The target is GOHSU_12_00540, a UPF0235 protein from Actinomycetes, or possibly one domain of it. The binding site covers several strands and their adjoining loops, and the binder is an antibody Fv.

Target sequence: MAAAPQQIAVTVKPNSKKGPLVQTGPDGALTVYVREPATEGKANKAVGVLLAEHFGVPKSAVVLVGGATSRLKRFRIR

Starting design: VH: QVQLQQPGAELVKPGASVKLSCKASGYTFTSFFMHWVKQRPGHGLEWIGEIYPASGLANYNEKIQKKATLTADKSSSTAFMQLSSLTSEDSAVYYCARWRNGSGLDVWGAGTTVTVSS VL: DILLTQSPAILSVSPGERVSFSCRASQSIEEYLHWYQQRTNGSPRLLIKYASTLESGIPSRFSGSGSGTDFTLSINSVESEDIANYYCQQDFSLPFTFGSGTKLEIK

A model of the two together, with the target as the first chain:
Amino acid sequence: MAAAPQQIAVTVKPNSKKGPLVQTGPDGALTVYVREPATEGKANKAVGVLLAEHFGVPKSAVVLVGGATSRLKRFRIR
Amino acid sequence: QVQLQQPGAELVKPGASVKLSCKASGYTFTSFFMHWVKQRPGHGLEWIGEIYPASGLANYNEKIQKKATLTADKSSSTAFMQLSSLTSEDSAVYYCARWRNGSGLDVWGAGTTVTVSS
Amino acid sequence: DILLTQSPAILSVSPGERVSFSCRASQSIEEYLHWYQQRTNGSPRLLIKYASTLESGIPSRFSGSGSGTDFTLSINSVESEDIANYYCQQDFSLPFTFGSGTKLEIK
Repeated sequence: MAAAPQQIAVTVKPNSKKGPLVQTGPDGALTVYVREPATEGKANKAVGVLLAEHFGVPKSAVVLVGGATSRLKRFRIR
Repeated sequence: QVQLQQPGAELVKPGASVKLSCKASGYTFTSFFMHWVKQRPGHGLEWIGEIYPASGLANYNEKIQKKATLTADKSSSTAFMQLSSLTSEDSAVYYCARWRNGSGLDVWGAGTTVTVSS
Repeated sequence: DILLTQSPAILSVSPGERVSFSCRASQSIEEYLHWYQQRTNGSPRLLIKYASTLESGIPSRFSGSGSGTDFTLSINSVESEDIANYYCQQDFSLPFTFGSGTKLEIK
């Protein structure tokens, strides 16, 4: 499991047949694919769960801190 | 040496648009957020938004009338902010600044002074 | 939005004196508070990151303290080059916000 950063920005692809998937790019950037729709809250919750699994932390440790309506989402990890 | 280069001044007419540039050097442009900050005399510092150059995706300050469109050109290591439908309230100094996790806004450009005048 | 309230608006001190700048957040921002210096005709310069960590290259006379809602920037012996405006800023959540600033004057 990768070490959890204090904050992370991710690109989110909702409504994706690839999901659930966390893809790490060449520079360490994360793209997160979820099957859930882009409607507010559903994709965000799914992304949070997937990031918690990816970093090996409790779901409550992953908090959305920006980009609620954007594909560029910022999370704090405690 | 990490640097963000901005043109010093832009003079524009009301209702027009302007595209401000911020050329990064001395670091991997695509690995860090670029932020934009507005400073009007008497109004302090106001956060406009951020862009992640690797993805080209941006977040904006939702509490402000959206005036800005943020883009990035990876090949030239340059971030851009286009300001549209300019009024006198848009006359300000506009800074670009690099944000780094663990360090905040650690490198700032010198700012571009935009003057909106007929 | 997280409001940052800086006080006082102006500090006037003599060279060599200790000075403290106050920043209060409208809600807890933990340690996600940064301090910047802006000299006349200059751009902001990061001084203190995450409430208390001195940025590389910043003189050791600068220090920061606090967490949660109450934060303090201090200069333990003010020098003439410290004439500037000082701003606090939070990156706890979007949108990022700045305090209104405190101007330091040397008399």

Numbering is sequential along each chain shown. Binder residues are marked heavy-chain or light-chain, and unmarked residues belong to the target. All structures and binding outcomes here are computed predictions, not measurements. Each round alters the baseline, the best design so far.

Problem 1. What is the net effect of the heavy-chain swaps F33E and N59G?

Solution. A net loss in predicted binding. In the baseline, the phenylalanine rests against A9 and R74, while the asparagine hydrogen-bonds to S70 and the L72 backbone. The variant cannot be placed reliably, so blaming the removal of those side chains is an inference.

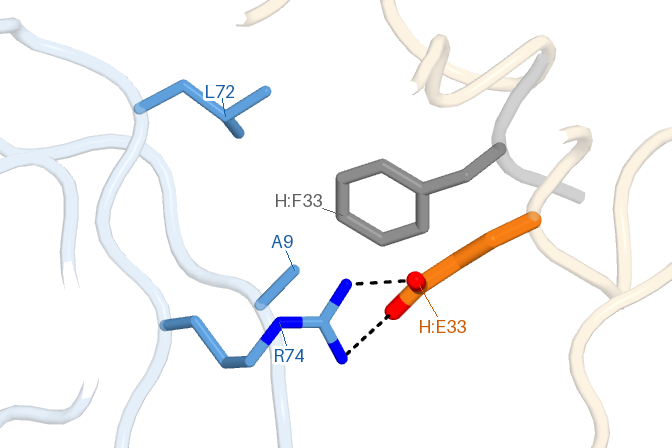
Heavy-chain F33E is shown with the old side chain gray, the new one orange, and target A9, L72 and R74 blue. Throughout, dashed lines are the polar contacts of just the one model drawn; the description keeps to bonds found in a majority of the models.

Problem 2. Would ordering heavy-chain N101Q with light-chain E30D give a better binder?

Solution. No, an equivalent one is predicted. Glutamine trades a hydrogen bond to the Q7 backbone for packing against Q7 and I8, and the shorter aspartate loses the salt bridge to R78. New contacts between heavy-chain S31 and D27 may compensate. The baseline stays.

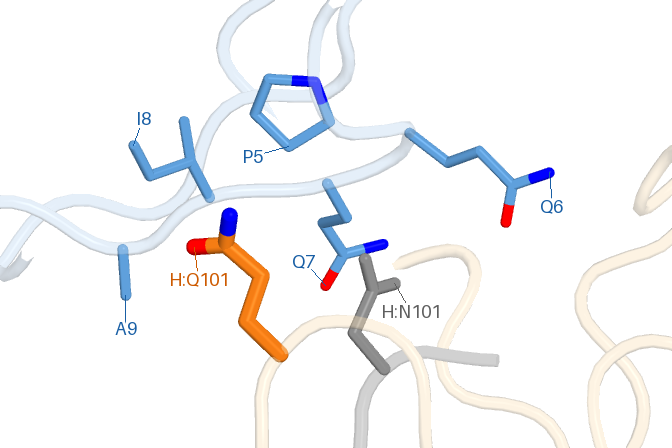
Heavy-chain N101Q appears beside target P5, Q6, Q7, I8 and A9.

Problem 3. Do heavy-chain T30S and N59Y improve binding?

Solution. No, they make predicted binding much worse. The threonine only grazes D27, whereas the asparagine makes two hydrogen bonds that a bulky tyrosine may be unable to reproduce. No dependable structure is available to check this.

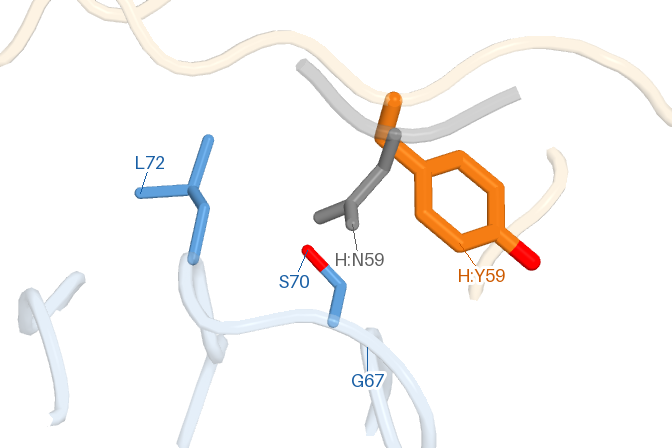
Heavy-chain N59Y appears beside target G67, S70 and L72.

Problem 4. Are heavy-chain F33I and N101E an upgrade?

Solution. Yes, a predicted upgrade, and both enter the baseline. Isoleucine only brushes A9 and R74, so the aromatic ring seems dispensable. In CDR-H3, glutamate lies against P5 and hydrogen-bonds to the backbone of Q6 instead of Q7. Its longer reach may suit this loop, though neither swap is tested alone.

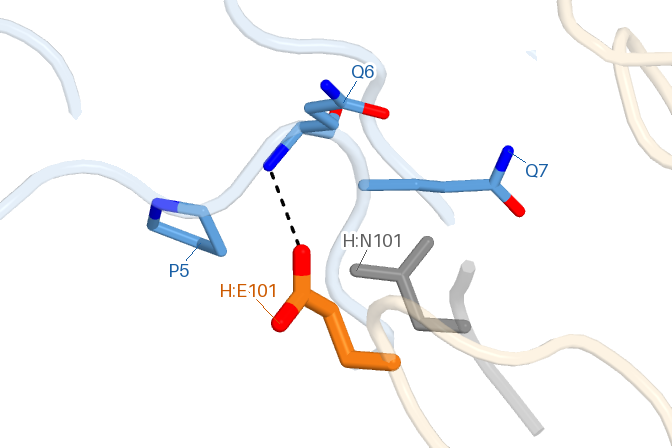
Heavy-chain N101E is drawn with target P5, Q6 and Q7.

Problem 5. Does heavy-chain S31D with light-chain L94N bind better or worse?

Solution. Far worse; predicted binding drops sharply. The serine sits near D27, where an added acid could be repelled, and the leucine covers G66 and R74, which a polar amide may do poorly. Both ideas are tentative because the variant's placement is uncertain.

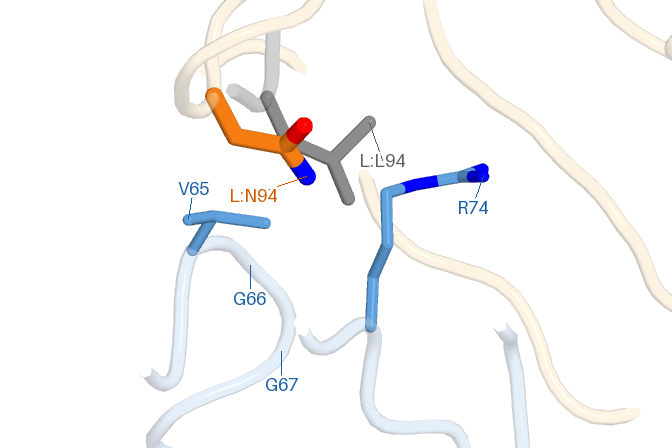
Light-chain L94N is drawn with target V65, G66, G67 and R74.

Problem 6. What is the net effect of heavy-chain W99F with light-chain Y32L?

Solution. A large loss in modelled binding. Tryptophan spans Q7 and R74, but the smaller phenylalanine holds only R74. Leucine still meets R76 but cannot make tyrosine's hydrogen bond to the Q6 backbone. Heavy-chain E101 also releases P5 and Q6, suggesting that this whole edge loosens.

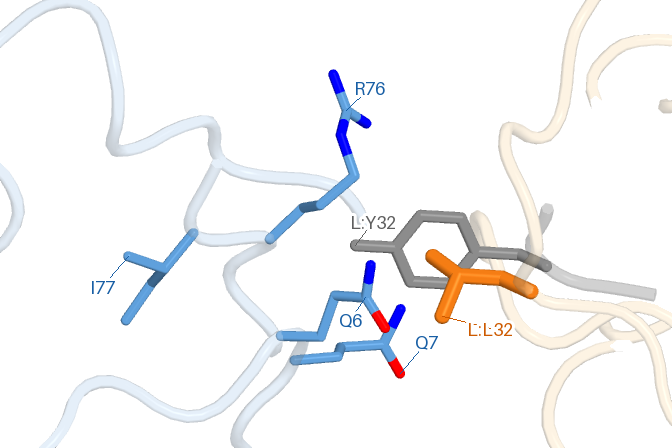
Light-chain Y32L appears with target Q6, Q7, R76 and I77.

Problem 7. Would ordering heavy-chain S55P with light-chain E31S give a better binder?

Solution. Yes, a better binder is predicted, and both swaps carry forward. Their own contacts do not explain it: proline skims T11 just as serine does, and light-chain position 31 has no lasting contact either way. Proline might stiffen CDR-H2, where heavy-chain Y52 gains packing against A9.

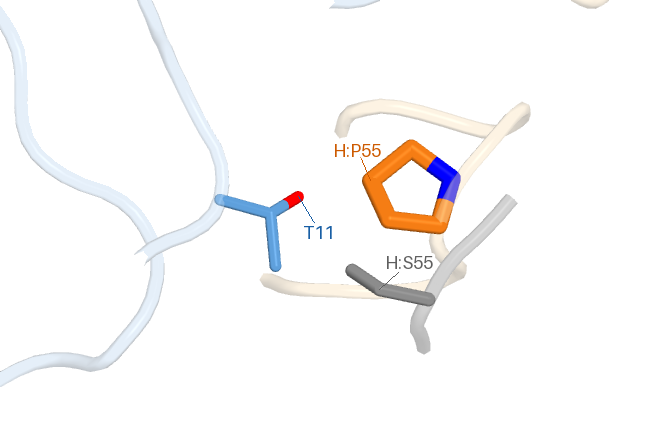
Heavy-chain S55P is shown near target T11.

Problem 8. Do heavy-chain S31D and E101N improve binding?

Solution. No, the prediction is roughly neutral, and the baseline stays. Aspartate gives up serine's hydrogen bond to the D27 backbone and rests on P26. Asparagine leaves the P5 to Q7 stretch and hydrogen-bonds to D27, so the rearranged contacts may offset the lost ones.

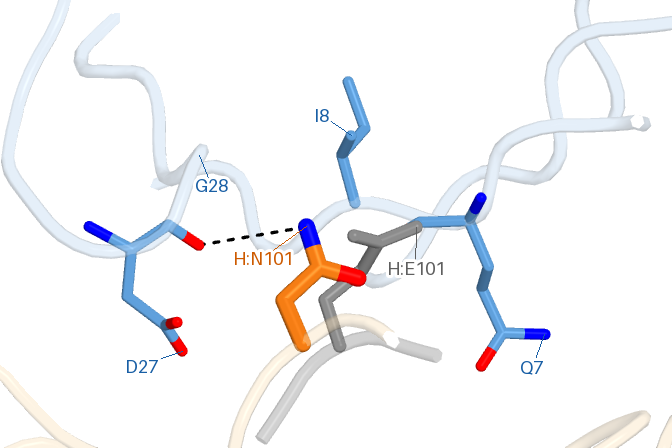
Heavy-chain E101N appears with target Q7, I8, D27 and G28, the old binder overlaid on the new pose.

Problem 9. Is heavy-chain S31D with light-chain L94N an upgrade on the current baseline?

Solution. No, it is again a steep predicted downgrade. Aspartate replaces a hydrogen bond with a negative charge close to D27, and heavy-chain T30 loses hold of that residue too. Asparagine keeps the backbone bond to V65 but hydrogen-bonds to R74 instead of packing against it. Since round 8 tolerates the aspartate, repulsion is probably not the whole explanation.

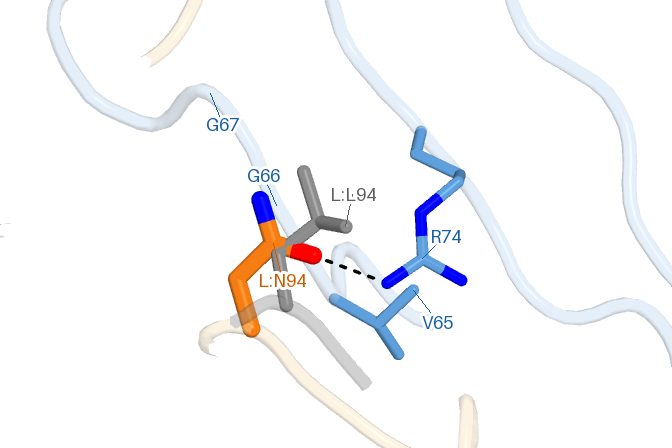
Light-chain L94N is shown beside target V65, G66, G67 and R74.

Problem 10. Does heavy-chain E101M with light-chain F96W bind better or worse?

Solution. Much worse, by prediction. Methionine lacks glutamate's carboxylate and abandons P5, Q6 and Q7 for I8 and G28. Tryptophan keeps R74 and adds Q7, but heavy-chain T30 and S31 lose their hydrogen bonds to D27. The added nonpolar contact apparently fails to repay the polar losses.

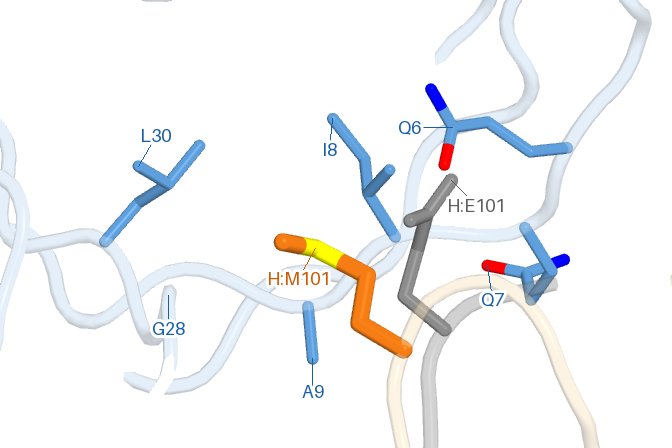
Heavy-chain E101M appears with target Q6, Q7, I8 and G28, the old binder overlaid on the new pose.

Problem 11. What is the net effect of heavy-chain P55D and A58L?

Solution. A large loss in computed binding. The proline only lightly meets T11, as the alanine does S70 and L72, and the variant yields no trustworthy pose, so contacts explain little. Added charge or bulk might disturb CDR-H2.

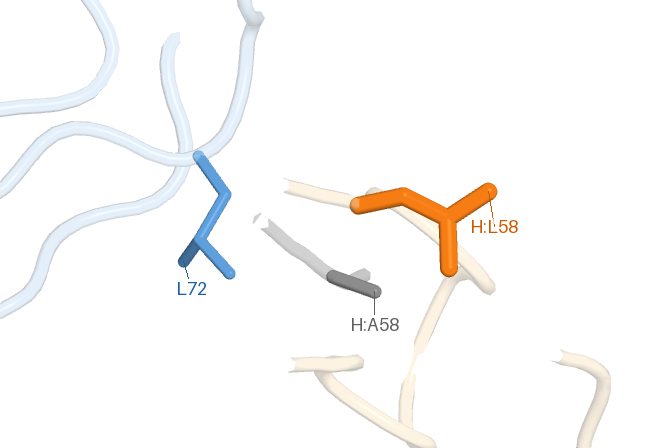
Heavy-chain A58L is drawn near target L72.

Problem 12. Would ordering light-chain E30K and F92Y give a better binder?

Solution. No, expect an equivalent binder, so neither is kept. Lysine forfeits the R78 salt bridge and approaches the like-charged R76, but hydrogen-bonds to the R78 backbone. Tyrosine preserves phenylalanine's contacts with R76 and adds a hydrogen bond, plausibly balancing the cost.

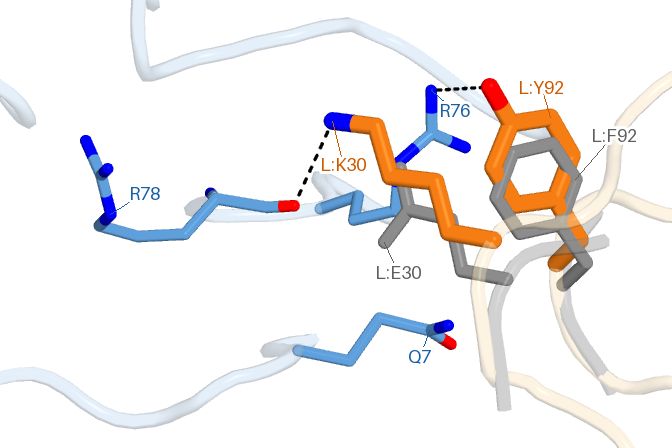
Light-chain F92Y and E30K appear with target Q7, R76 and R78.

Problem 13. Do light-chain Y50H and D91S improve binding?

Solution. No, they make predicted binding worse. Histidine retains the packing and hydrogen bond at Q6, and serine's backbone still bonds to Q7, so the direct contacts offer no reason. The cost may lie farther away, where heavy-chain contacts with D27 and A9 are lost.

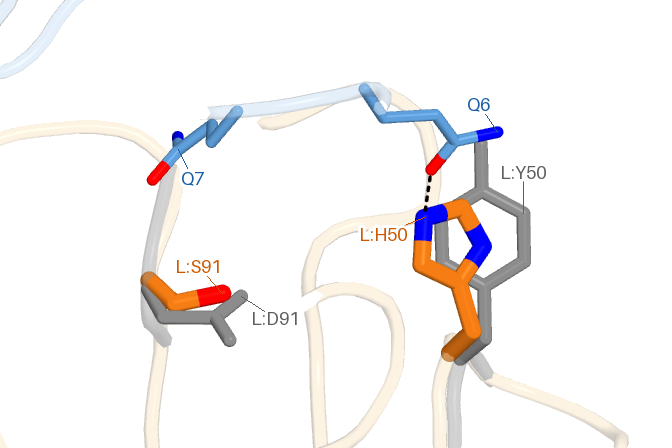
Light-chain Y50H and D91S appear with target Q6 and Q7.

Problem 14. Are heavy-chain T30Y and W99Q an upgrade?

Solution. No, they are a major predicted downgrade. Tyrosine loses threonine's hydrogen bond and close fit to D27. Glutamine hydrogen-bonds to R74 but lacks the broad ring that covers both Q7 and R74. Together with round 6, this suggests that tryptophan's size matters.

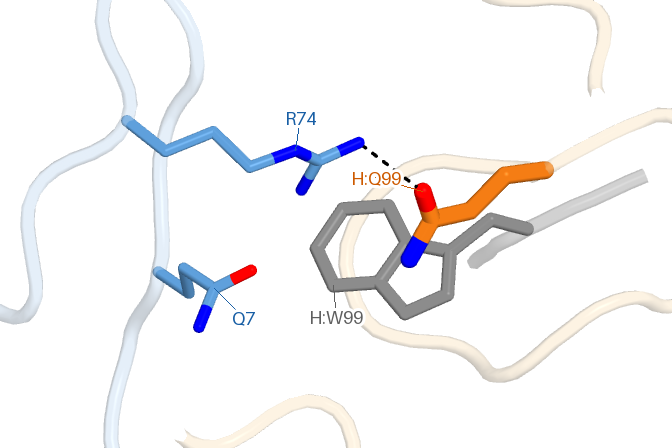
Heavy-chain W99Q is shown with target Q7 and R74.

Problem 15. Does heavy-chain S31R with light-chain Y50Q bind better or worse?

Solution. Better; predicted binding improves, and both join the baseline. Arginine lies against D27 in place of serine's hydrogen bond, and their opposite charges may help, although no salt bridge appears. Glutamine largely gives up tyrosine's hold on Q6. Meanwhile, R74 gains a hydrogen bond with heavy-chain H35 and packing from heavy-chain E50. Neither swap can take sole credit.

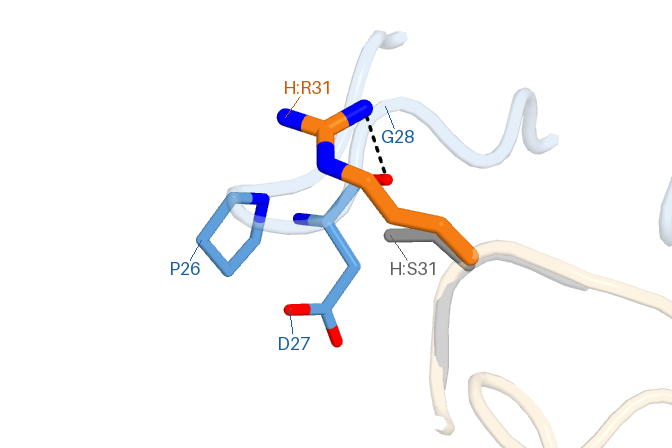
Heavy-chain S31R is drawn with target P26, D27 and G28.

Problem 16. What is the net effect of heavy-chain R31Y and E101N?

Solution. A large net loss is predicted. Tyrosine still rests on D27 but carries no positive charge. Asparagine scarcely reaches Q6 and Q7, and the newly gained R74 contacts disappear. Unlike in round 8, it finds no substitute bonds at D27, which may explain the difference.

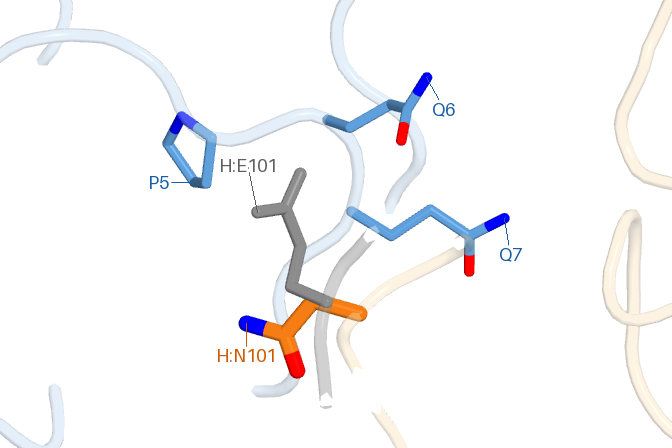
Heavy-chain E101N is shown beside target P5, Q6 and Q7.

Problem 17. Would ordering heavy-chain A58R with light-chain L94I give a better binder?

Solution. No, expect a much worse one. The local contacts do not show why: the arginine's backbone adds a hydrogen bond to S70, and isoleucine keeps leucine's contacts. Heavy-chain packing against D27, A9 and R74 thins, perhaps because bulk or branching shifts the fit.

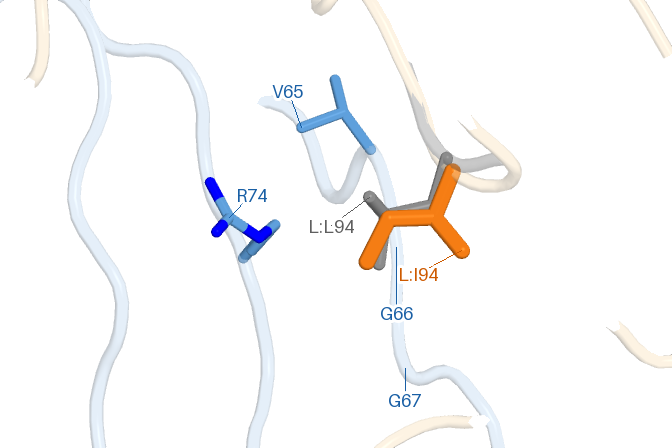
Light-chain L94I appears with target V65, G66, G67 and R74.

Problem 18. Do light-chain L94N and F96Y improve binding?

Solution. No, modelled binding gets worse. Both original side chains press against R74, and neither replacement does. Tyrosine hydrogen-bonds to it instead, while heavy-chain H35 loses its own bond there. This side of the arginine seems to prefer nonpolar neighbours.

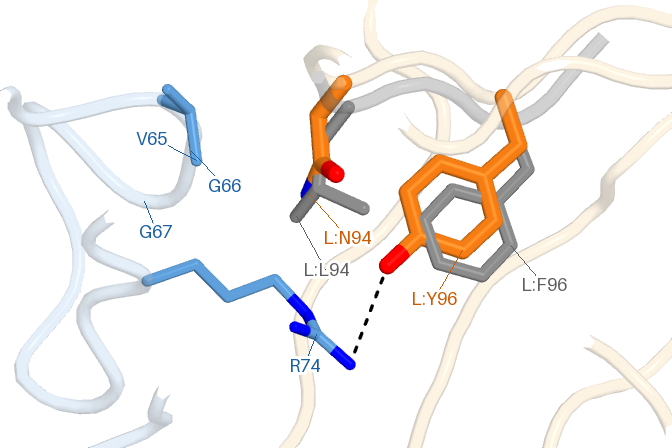
Light-chain L94N and F96Y appear with target V65, G66, G67 and R74.

The best design overall comes from round 15. It carries heavy-chain S31R, F33I, S55P and N101E with light-chain E31S and Y50Q. Its interface is confidently modelled, and it is predicted to bind far better than the start.

Final design: VH: QVQLQQPGAELVKPGASVKLSCKASGYTFTRFIMHWVKQRPGHGLEWIGEIYPAPGLANYNEKIQKKATLTADKSSSTAFMQLSSLTSEDSAVYYCARWREGSGLDVWGAGTTVTVSS VL: DILLTQSPAILSVSPGERVSFSCRASQSIESYLHWYQQRTNGSPRLLIKQASTLESGIPSRFSGSGSGTDFTLSINSVESEDIANYYCQQDFSLPFTFGSGTKLEIK

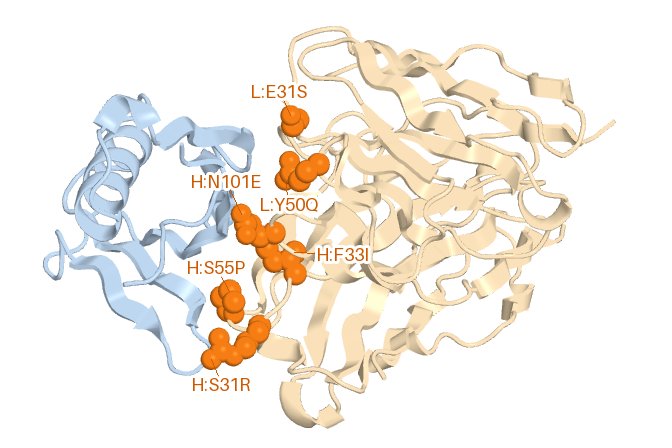
The final complex shows the target in pale blue, the binder in pale orange, and side chains that differ from the start as orange spheres.

The predictions favor a binder that surrounds R74 with both polar partners and nonpolar surface. Heavy-chain E50 supplies a salt bridge and heavy-chain H35 a hydrogen bond, while heavy-chain W99 and light-chain L94 and F96 pack around it. Nearby, heavy-chain Y52 and L57 cover L72, and the small amide of heavy-chain N59 bonds to S70 and the L72 backbone. The backbones of light-chain F92 and L94 hold R76 and V65, with aromatic rings at light-chain 32 and 92 against R76.

At the edges, the favored combination has glutamate at heavy-chain 101 reaching P5 to Q7, threonine and arginine at heavy-chain 30 and 31 against D27, and proline at heavy-chain 55. The R78 salt bridge appears optional.

Because the swaps come in pairs, these individual preferences remain inferences. With that caution, the predictions favor avoiding smaller side chains at heavy-chain 99, bulk at heavy-chain 58, replacements for heavy-chain N59 or light-chain L94, and swaps that trade packing on R74 for a hydrogen bond.